Side-chain recognition between a minibinder and a BrnT family toxin

The target was a BrnT family toxin from Pseudomonadota, possibly a single domain of it. BrnT proteins are the ribonuclease partners in bacterial toxin-antitoxin pairs.

Target sequence: MLFEWDENKSISNRQKHRISFETAQFVFYDSNRIESYDGRDQLNEDRWTTVGLVDNNTLYVVYTVRGEDDIIRIISARKANAKEERAYRQAQF

Starting binder, 87 residues: MKVEIISSNKIKLEFDDGDFKLKILLEVPEDKIEEVKEKLKEFMKKVIEIVKGKGVHEKKRIIVEAIEELAEKYNIKIINFYLQPLQ

Computed backbone of the complex, before any changes:
């Protein structure tokens, strides 16, 4: 699984949310994560979200997929809110 | 694929295609619940055939869009919609 991102966005995301994209990429190794389709952006690129666990924190990560499904581009990352965290727990069955 | 009536007005769909899992909870009128269950089964079989051989994220997108279209057509409420990687 390959990852890419805009490094300036990773820096600003860490400043705003205290989460780097280097950390956020590990959400994609949580096999229990929940994925959702969020529609297409203004560049007609499919946008996805995922809620998953990294280092005892449940994260909410926005991403796109490129390179014939081989490359995940991380757009933003934050801690999941209570509703998102409940959805993550409930989806485990 | 499992499609199960779990109450007088709720249907649960579970699907596992080898690349990911899908779990959906739908709210359906009581007088239509058996009809919707059978239509959902037939519809999902067709969608599964359409997505064969496509990339994993393309399959997910097509399935999500198809279910949202079905729900709008029949005025069905989607209560929960989960996609998960297969493990």
């Amino acid at each position: 699984m390959l990852f890419e991102w805009d490094e300036n966005k990773s820096i600003s995301n860490r400043q705003k949310h205290r989460i780097s994209f280097e950390t956020a990429q590990f959400v994609f190794y949580d096999s229990n994560r929940i994925e959702s389709y969020d529609g297409r952006d203004q560049l007609n690129e499919d946008r996805w979200t995922t809620v998953g666990l990294v280092d005892n924190n449940t994260l909410y990560v926005v991403y796109t997929v490129r390179g014939e499904d081989d490359i995940i581009r991380i757009i933003s990352a934050r801690k999941a809110n209570a509703k998102e965290e409940r959805a993550y727990r409930q989806a485990q069955f | 694929m499992k499609v199960e009536i779990i109450s007088s007005n709720k249907i649960k769909l579970e699907f596992d295609d080898g690349d990911f899992k899908l779990k959906i909870l739908l709210e359906v009128p009581e007088d239509k619940i058996e009809e919707v269950k059978e239509k959902l089964k037939e519809f999902m079989k067709k969608v599964i055939e359409i997505v064969k051989g496509k990339g994993v994220h393309e399959k997910k997108r097509i399935i999500v869009e198809a279910i949202e279209e079905l729900a709008e057509k029949y005025n069905i409420k989607i209560i929960n919609f989960y996609l998960q990687p297969l493990q």

The site lay on the target's strands, around I34, E35, Y37, W48 and V65, and took in acidic D46 and D69 and a helix bearing A91. The binder met it mainly with its second helix and fourth strand. Every structure and binding effect described here was computed, and only experiment could confirm them. Each round applied swaps to the working design, the best binder up to that point.

1. The K23->L variant was predicted to be an equivalent binder. The lysine, on the binder's third strand, had rested against target F93, whereas leucine found no lasting partner. That contact appeared dispensable, and the starting design stayed in place.

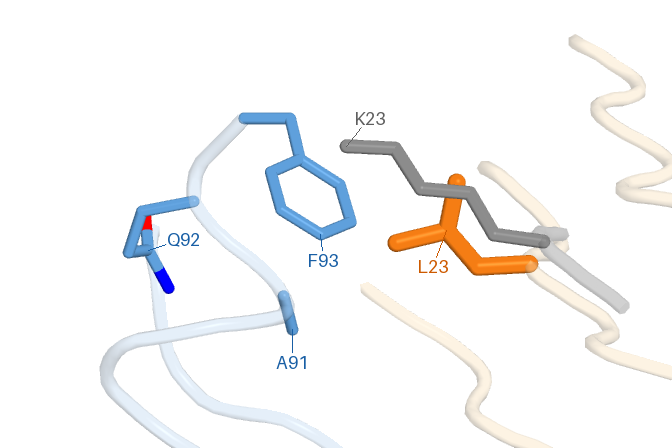
K23->L near target A91, Q92 and F93, with the old side chain gray, the new one orange and target residues blue. Only one of the repeated predictions is pictured each time, with dashes for its possible hydrogen bonds; some don't hold up in repeat predictions, and the text doesn't count them.

2. Where V56->F was made, computed affinity was preserved. This second-helix residue moved its backbone hydrogen bond from target D69 to D70 as the binder shifted. Binder H57 also bonded to D70, but some packing on target W48 and Y37 was lost. Gains and losses seemed to cancel, and the swap was not kept.

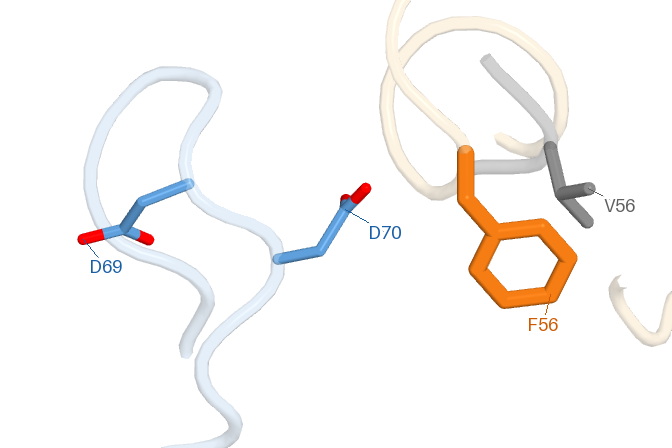
V56->F beside target D69 and D70.

3. Introduced into the same helix, V64->Y was a neutral change for predicted binding. Valine had touched target Y37, and the larger tyrosine reached W48 too, but with the binder docked differently. The wider aromatic contact brought no net benefit, so valine stayed.

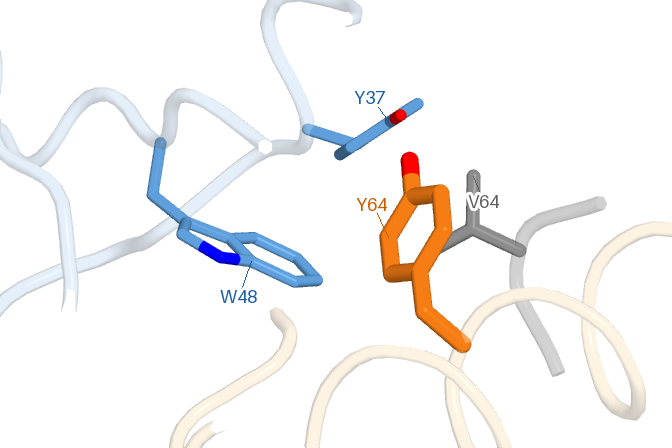
V64->Y with target Y37 and W48.

4. The Y82->H/Q87->N variant, set against the working design, was a weaker binder in the model. No reliable complex emerged. Binder Y82, on the fourth strand, had covered target I34 and A91, while Q87 only grazed target S31. A smaller, more polar ring may have suited that nonpolar patch poorly, though neither swap was tested alone.

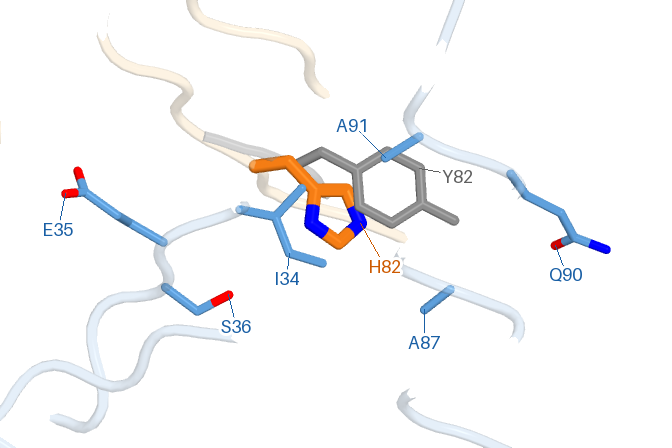
Y82->H among target I34, E35, A87 and A91.

5. For H57->F/Y82->F, the computed verdict was an impaired binder. Its position on the target became uncertain. Binder H57 had lain against target W48, V65 and D69, and Y82 against I34 and A91. Both swaps kept a ring but removed polar atoms, and their effects could not be separated here.

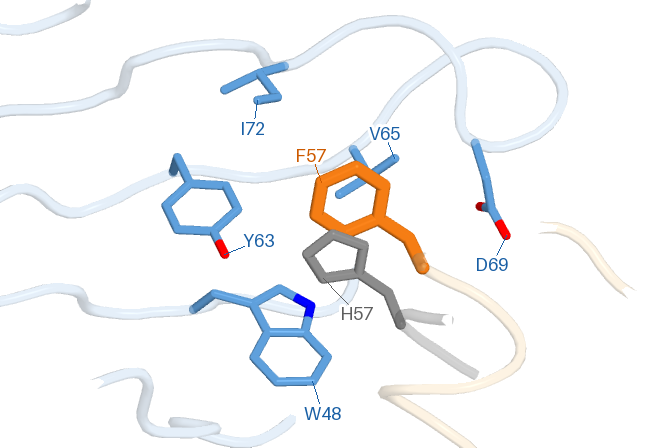
H57->F near target W48, Y63, V65 and D69.

6. With R61->V/L83->Q, predicted affinity slipped. No dependable docking remained. The binder's helical R61 had formed a salt bridge with target D46 and lain along Y37 and W48, a reach that valine lacks. Its strand residue L83 had packed against target E35 and paired with its backbone. Either change could have been responsible.

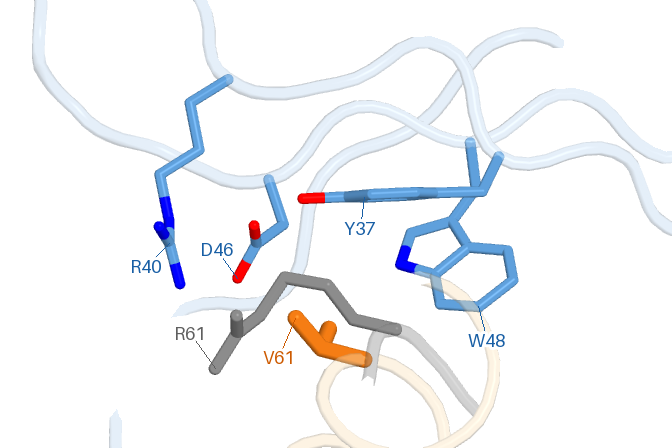
R61->V facing target Y37, R40, D46 and W48.

7. K23->G/Q84->P was a large setback for modelled binding. The complex could not be placed with confidence. Besides the K23 contact with target F93, the swaps removed binder Q84, a loop residue that had touched target I34 and hydrogen-bonded to the N32 backbone. Proline cannot donate a hydrogen bond, and glycine can loosen a strand, so both were plausible liabilities.

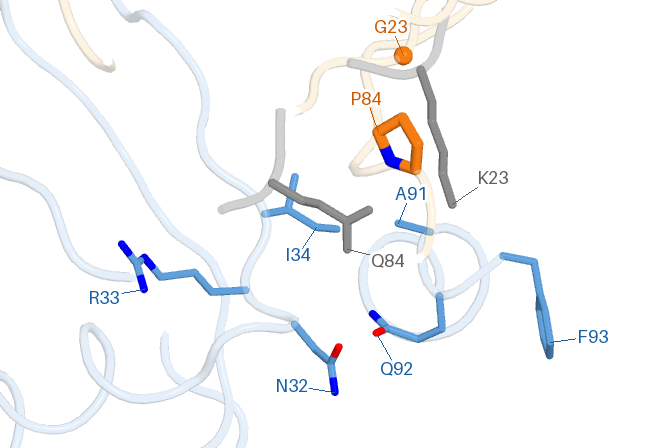
Q84->P and K23->G laid onto the earlier pose, near target N32, I34 and F93.

8. The K21->R/G55->R/H57->Y variant was predicted to be a stronger binder and became the working design. In a binder loop, G55 had only brushed target D69, but arginine formed salt bridges with both E68 and D69. Tyrosine kept the histidine's contacts and added hydrogen bonds to target E35 and Y63. Binder E65 also left target Y37 to pair with R40, while position 21 stayed off the interface. Charge matching and the longer polar ring both probably helped.

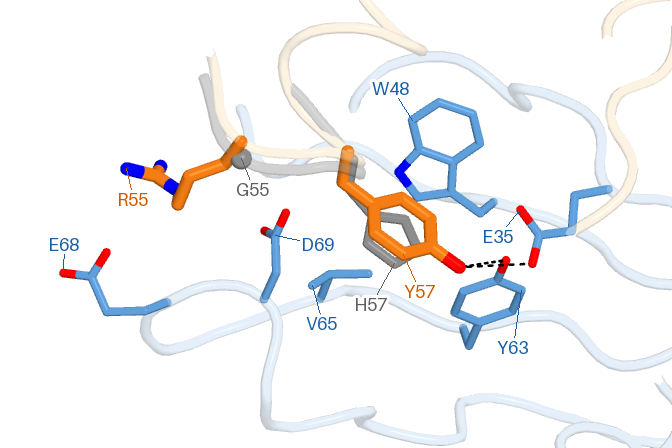
H57->Y and G55->R with target E35, W48, Y63, E68 and D69.

9. For I33->A/Y82->F, the computed verdict was an improved binder, and both swaps were carried forward. Binder position 33, in the first helix, had no steady contact before or after. Y82 by now touched only target I34, whereas phenylalanine also reached A87 and A91, a nonpolar surface suited to a plain ring. The gain came despite loss of the salt bridge to target R40. In hindsight, H57->F looked the likelier culprit in round 5.

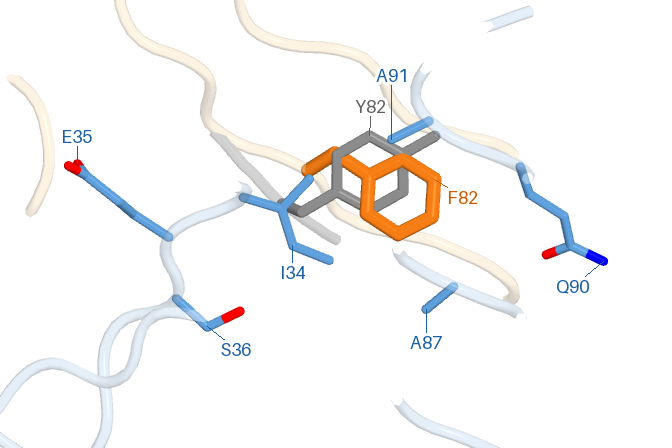
Y82->F against target I34, A87 and A91.

10. Where K23->G/Y57->H was made, expected affinity fell. Glycine gave up a hydrogen bond that the lysine had been making to the backbone of target A91. Histidine still lay against target W48, V65 and D69, but no longer bonded to E35 or Y63. Either loss might have mattered.

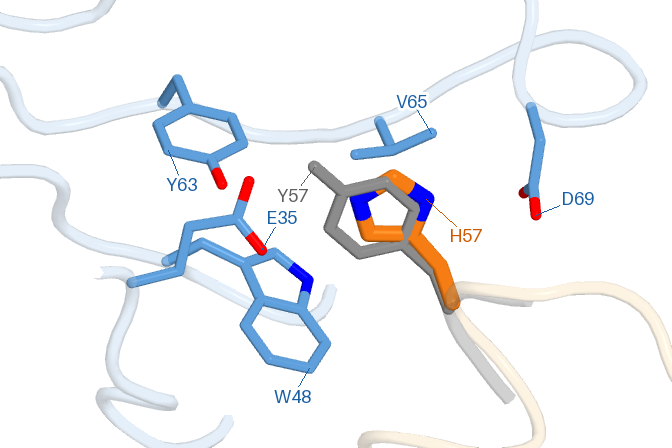
Y57->H near target E35, W48 and Y63.

11. Introduced alone, Y57->H was a setback for predicted binding. The hydrogen bonds to target E35 and Y63 again vanished, as did the bond from binder Q84 to target N32. This isolated the value of the tyrosine, whose hydroxyl apparently reached partners too distant for histidine.

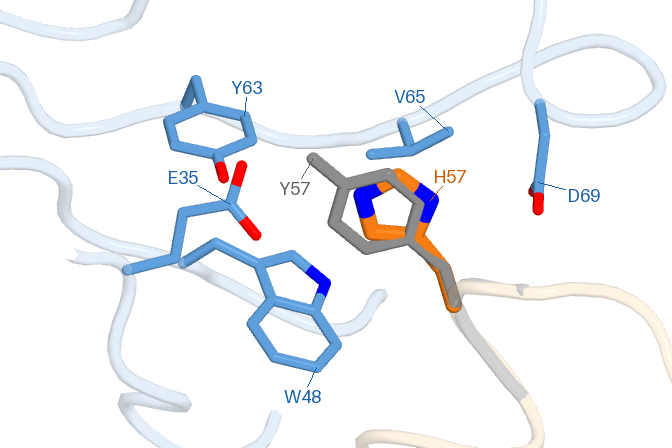
Y57->H with target E35, Y63, V65 and D69.

12. The V64->T/Q84->P variant was a far weaker binder than the working design in the model. Threonine still touched target Y37, but proline lost the glutamine's bond to N32 and its packing on I34 and A91. The binder shifted, gaining contacts with target D70 and F93 but surrendering the R55 salt bridge to target E68 and two hydrogen bonds. Proline, shared with round 7, was the likelier cause.

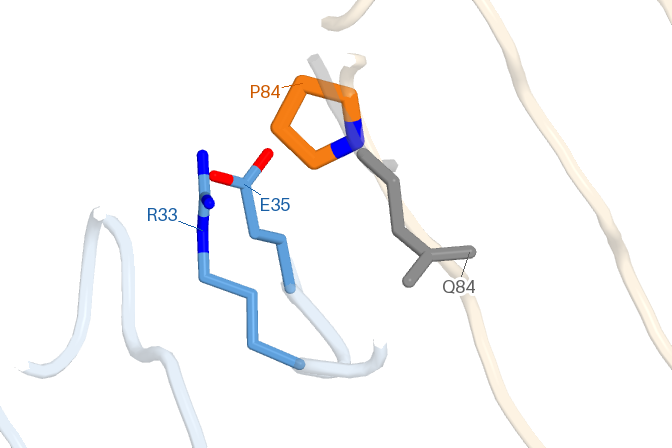
Q84->P near target R33 and E35, with the old binder laid onto the new pose.

13. For V56->Y/F82->V/L83->K, the computed verdict was a severely impaired binder. No trustworthy arrangement was found. Binder V56 had bonded to target D69 through its backbone, F82 had covered target I34, A87 and A91, and L83 had lain along E35. Shrinking one nonpolar strand residue and charging its neighbor may have undone that packing, although no swap was isolated.

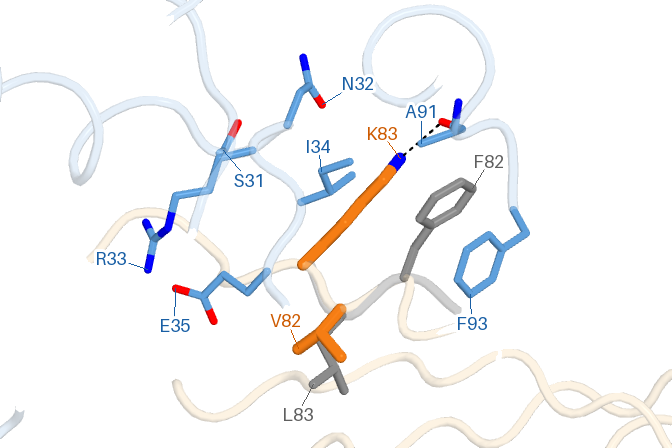
F82->V and L83->K near target I34, E35 and A91.

14. With V56->K, predicted affinity climbed, and the lysine was retained. The residue made the same backbone hydrogen bond to target D69 as before, so direct contacts did not explain the gain. Longer-range attraction to the target's acidic loop was one possibility.

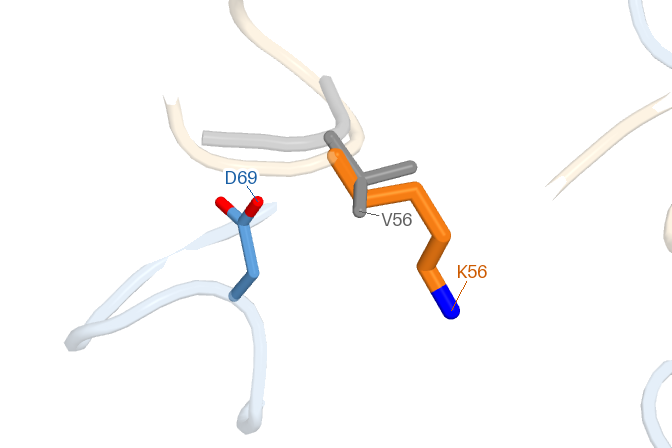
V56->K beside target D69.

15. E27->T/F81->Q was an improvement for modelled binding and joined the working design. Neither binder strand residue had held a steady contact, and afterward Q81 only skimmed target E35 and S36. Elsewhere, binder L83 gained packing on target W48 and L25 on A91, while a few other contacts lapsed. Any benefit was probably indirect.

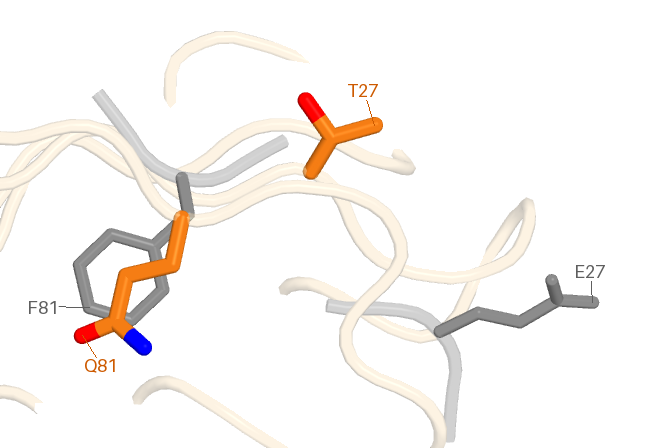
F81->Q and E27->T, with no target residue near enough to be drawn.

16. The Y57->Q/Q84->P variant was predicted to be a far weaker binder. It had no convincing placement on the target. The swaps removed both the ring that lay on target W48, Y63 and V65 and the glutamine that bonded to N32. Like the other variants with P84 it fared very poorly, but here the blame could have been shared.

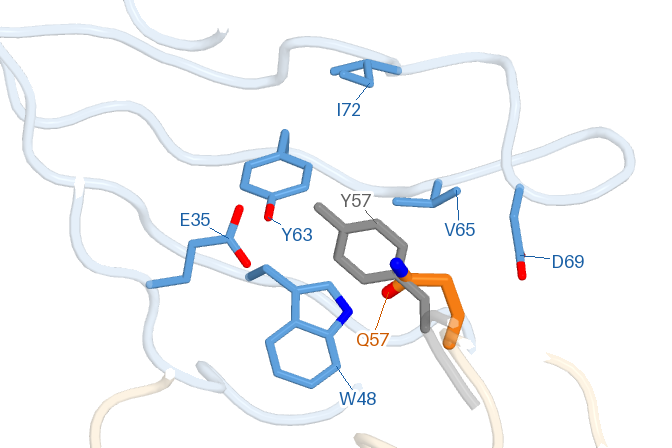
Y57->Q among target E35, W48, Y63 and V65.

17. For I6->V/D16->E/Y57->Q, the computed verdict was a greatly impaired binder. Glutamine kept only the contact with target V65, losing the tyrosine's hydrogen bonds and its other packing. Binder position 6, on the first strand, let go of target F93, and position 16 remained off the interface. Loss of the ring seemed the main cause, since a flexible amide offers little flat surface.

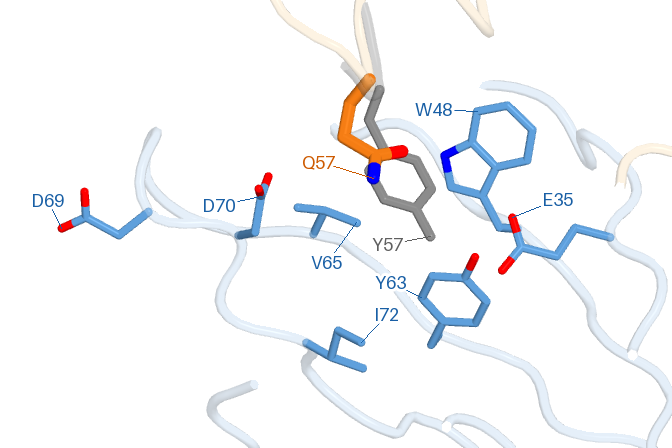
Y57->Q near target W48, V65 and D69.

18. Where L83->A was made, expected affinity dropped sharply. Alanine preserved the backbone pairing with target E35 but lost the leucine's packing on E35 and W48. A new hydrogen bond from binder Q87 to target S31 did not compensate. Strand pairing evidently needed the support of a sizeable side chain.

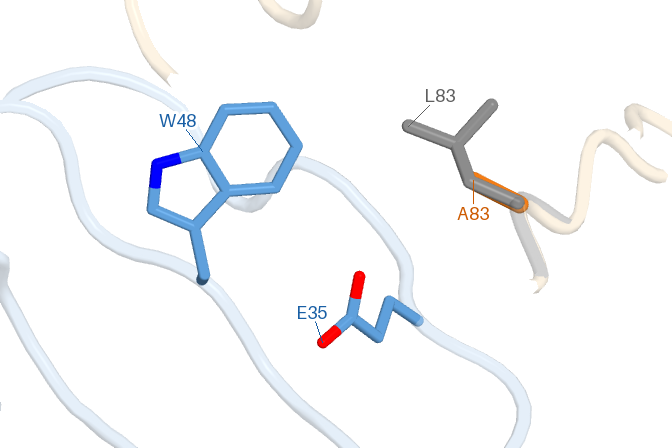
L83->A with target E35 and W48.

19. L22->A/V64->S/N80->V was an improvement for predicted binding and was kept. Binder position 22 stayed off the interface, serine still touched target Y37, and V80 gained a backbone hydrogen bond to target S36. The binder shifted, and its fourth strand slid by one residue: F82 now paired with target E35, while L83 covered I34 and A91. Binder E65 also regained its salt bridge to target R40. Valine's preference for strands may have encouraged this arrangement, but no swap could be credited alone.

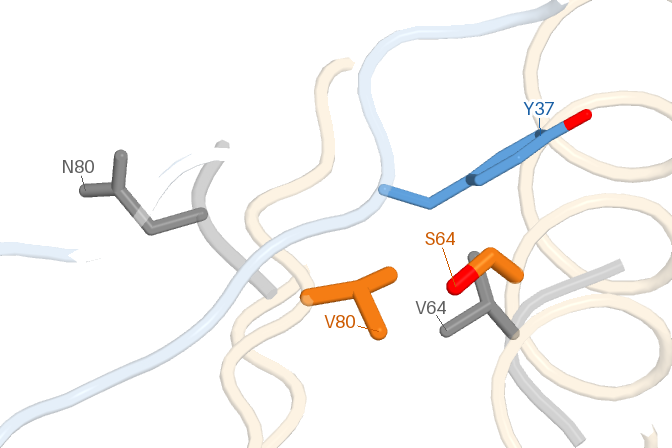
V64->S and N80->V, with target Y37.

That variant was the best overall. It was predicted to bind far better than the starting design, through a confidently modelled interface.

Final binder: MKVEIISSNKIKLEFDDGDFRAKILLTVPEDKAEEVKEKLKEFMKKVIEIVKGKRKYEKKRIISEAIEELAEKYNIKIIVQFLQPLQ

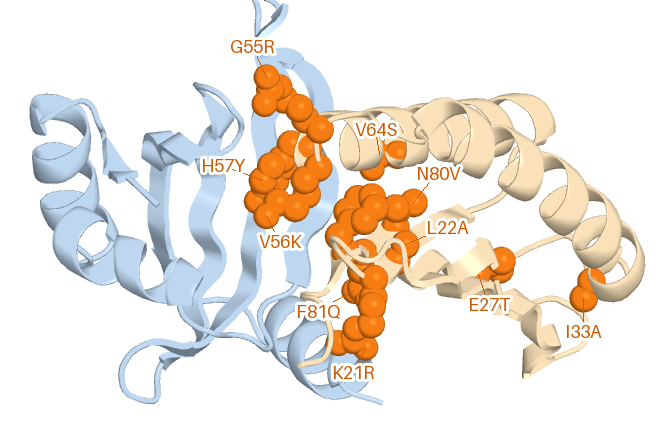
The final complex, with the target pale blue, the binder pale orange and side chains that differ from the start as orange spheres.

The predictions favored a binder anchored by tyrosine at position 57, with its ring on target W48, Y63 and V65 and its hydroxyl within reach of E35. Around it they favored positive side chains: R55 and K56 toward the target's E68 and D69 loop, K60 toward E35 and R61 toward D46, although K60 was never varied and R55 and R61 never alone. The second support was a strand paired with target E35 and carrying bulky nonpolar residues, F82 and L83, with I34 and A91 covered. Glutamine at 84 supplied a hydrogen bond beside it, while position 64 tolerated both large and small side chains. The predictions disfavored histidine at 57 and alanine at 83 and, on evidence from combined swaps only, phenylalanine or glutamine at 57, smaller residues at 82, polar residues at 83 and proline at 84.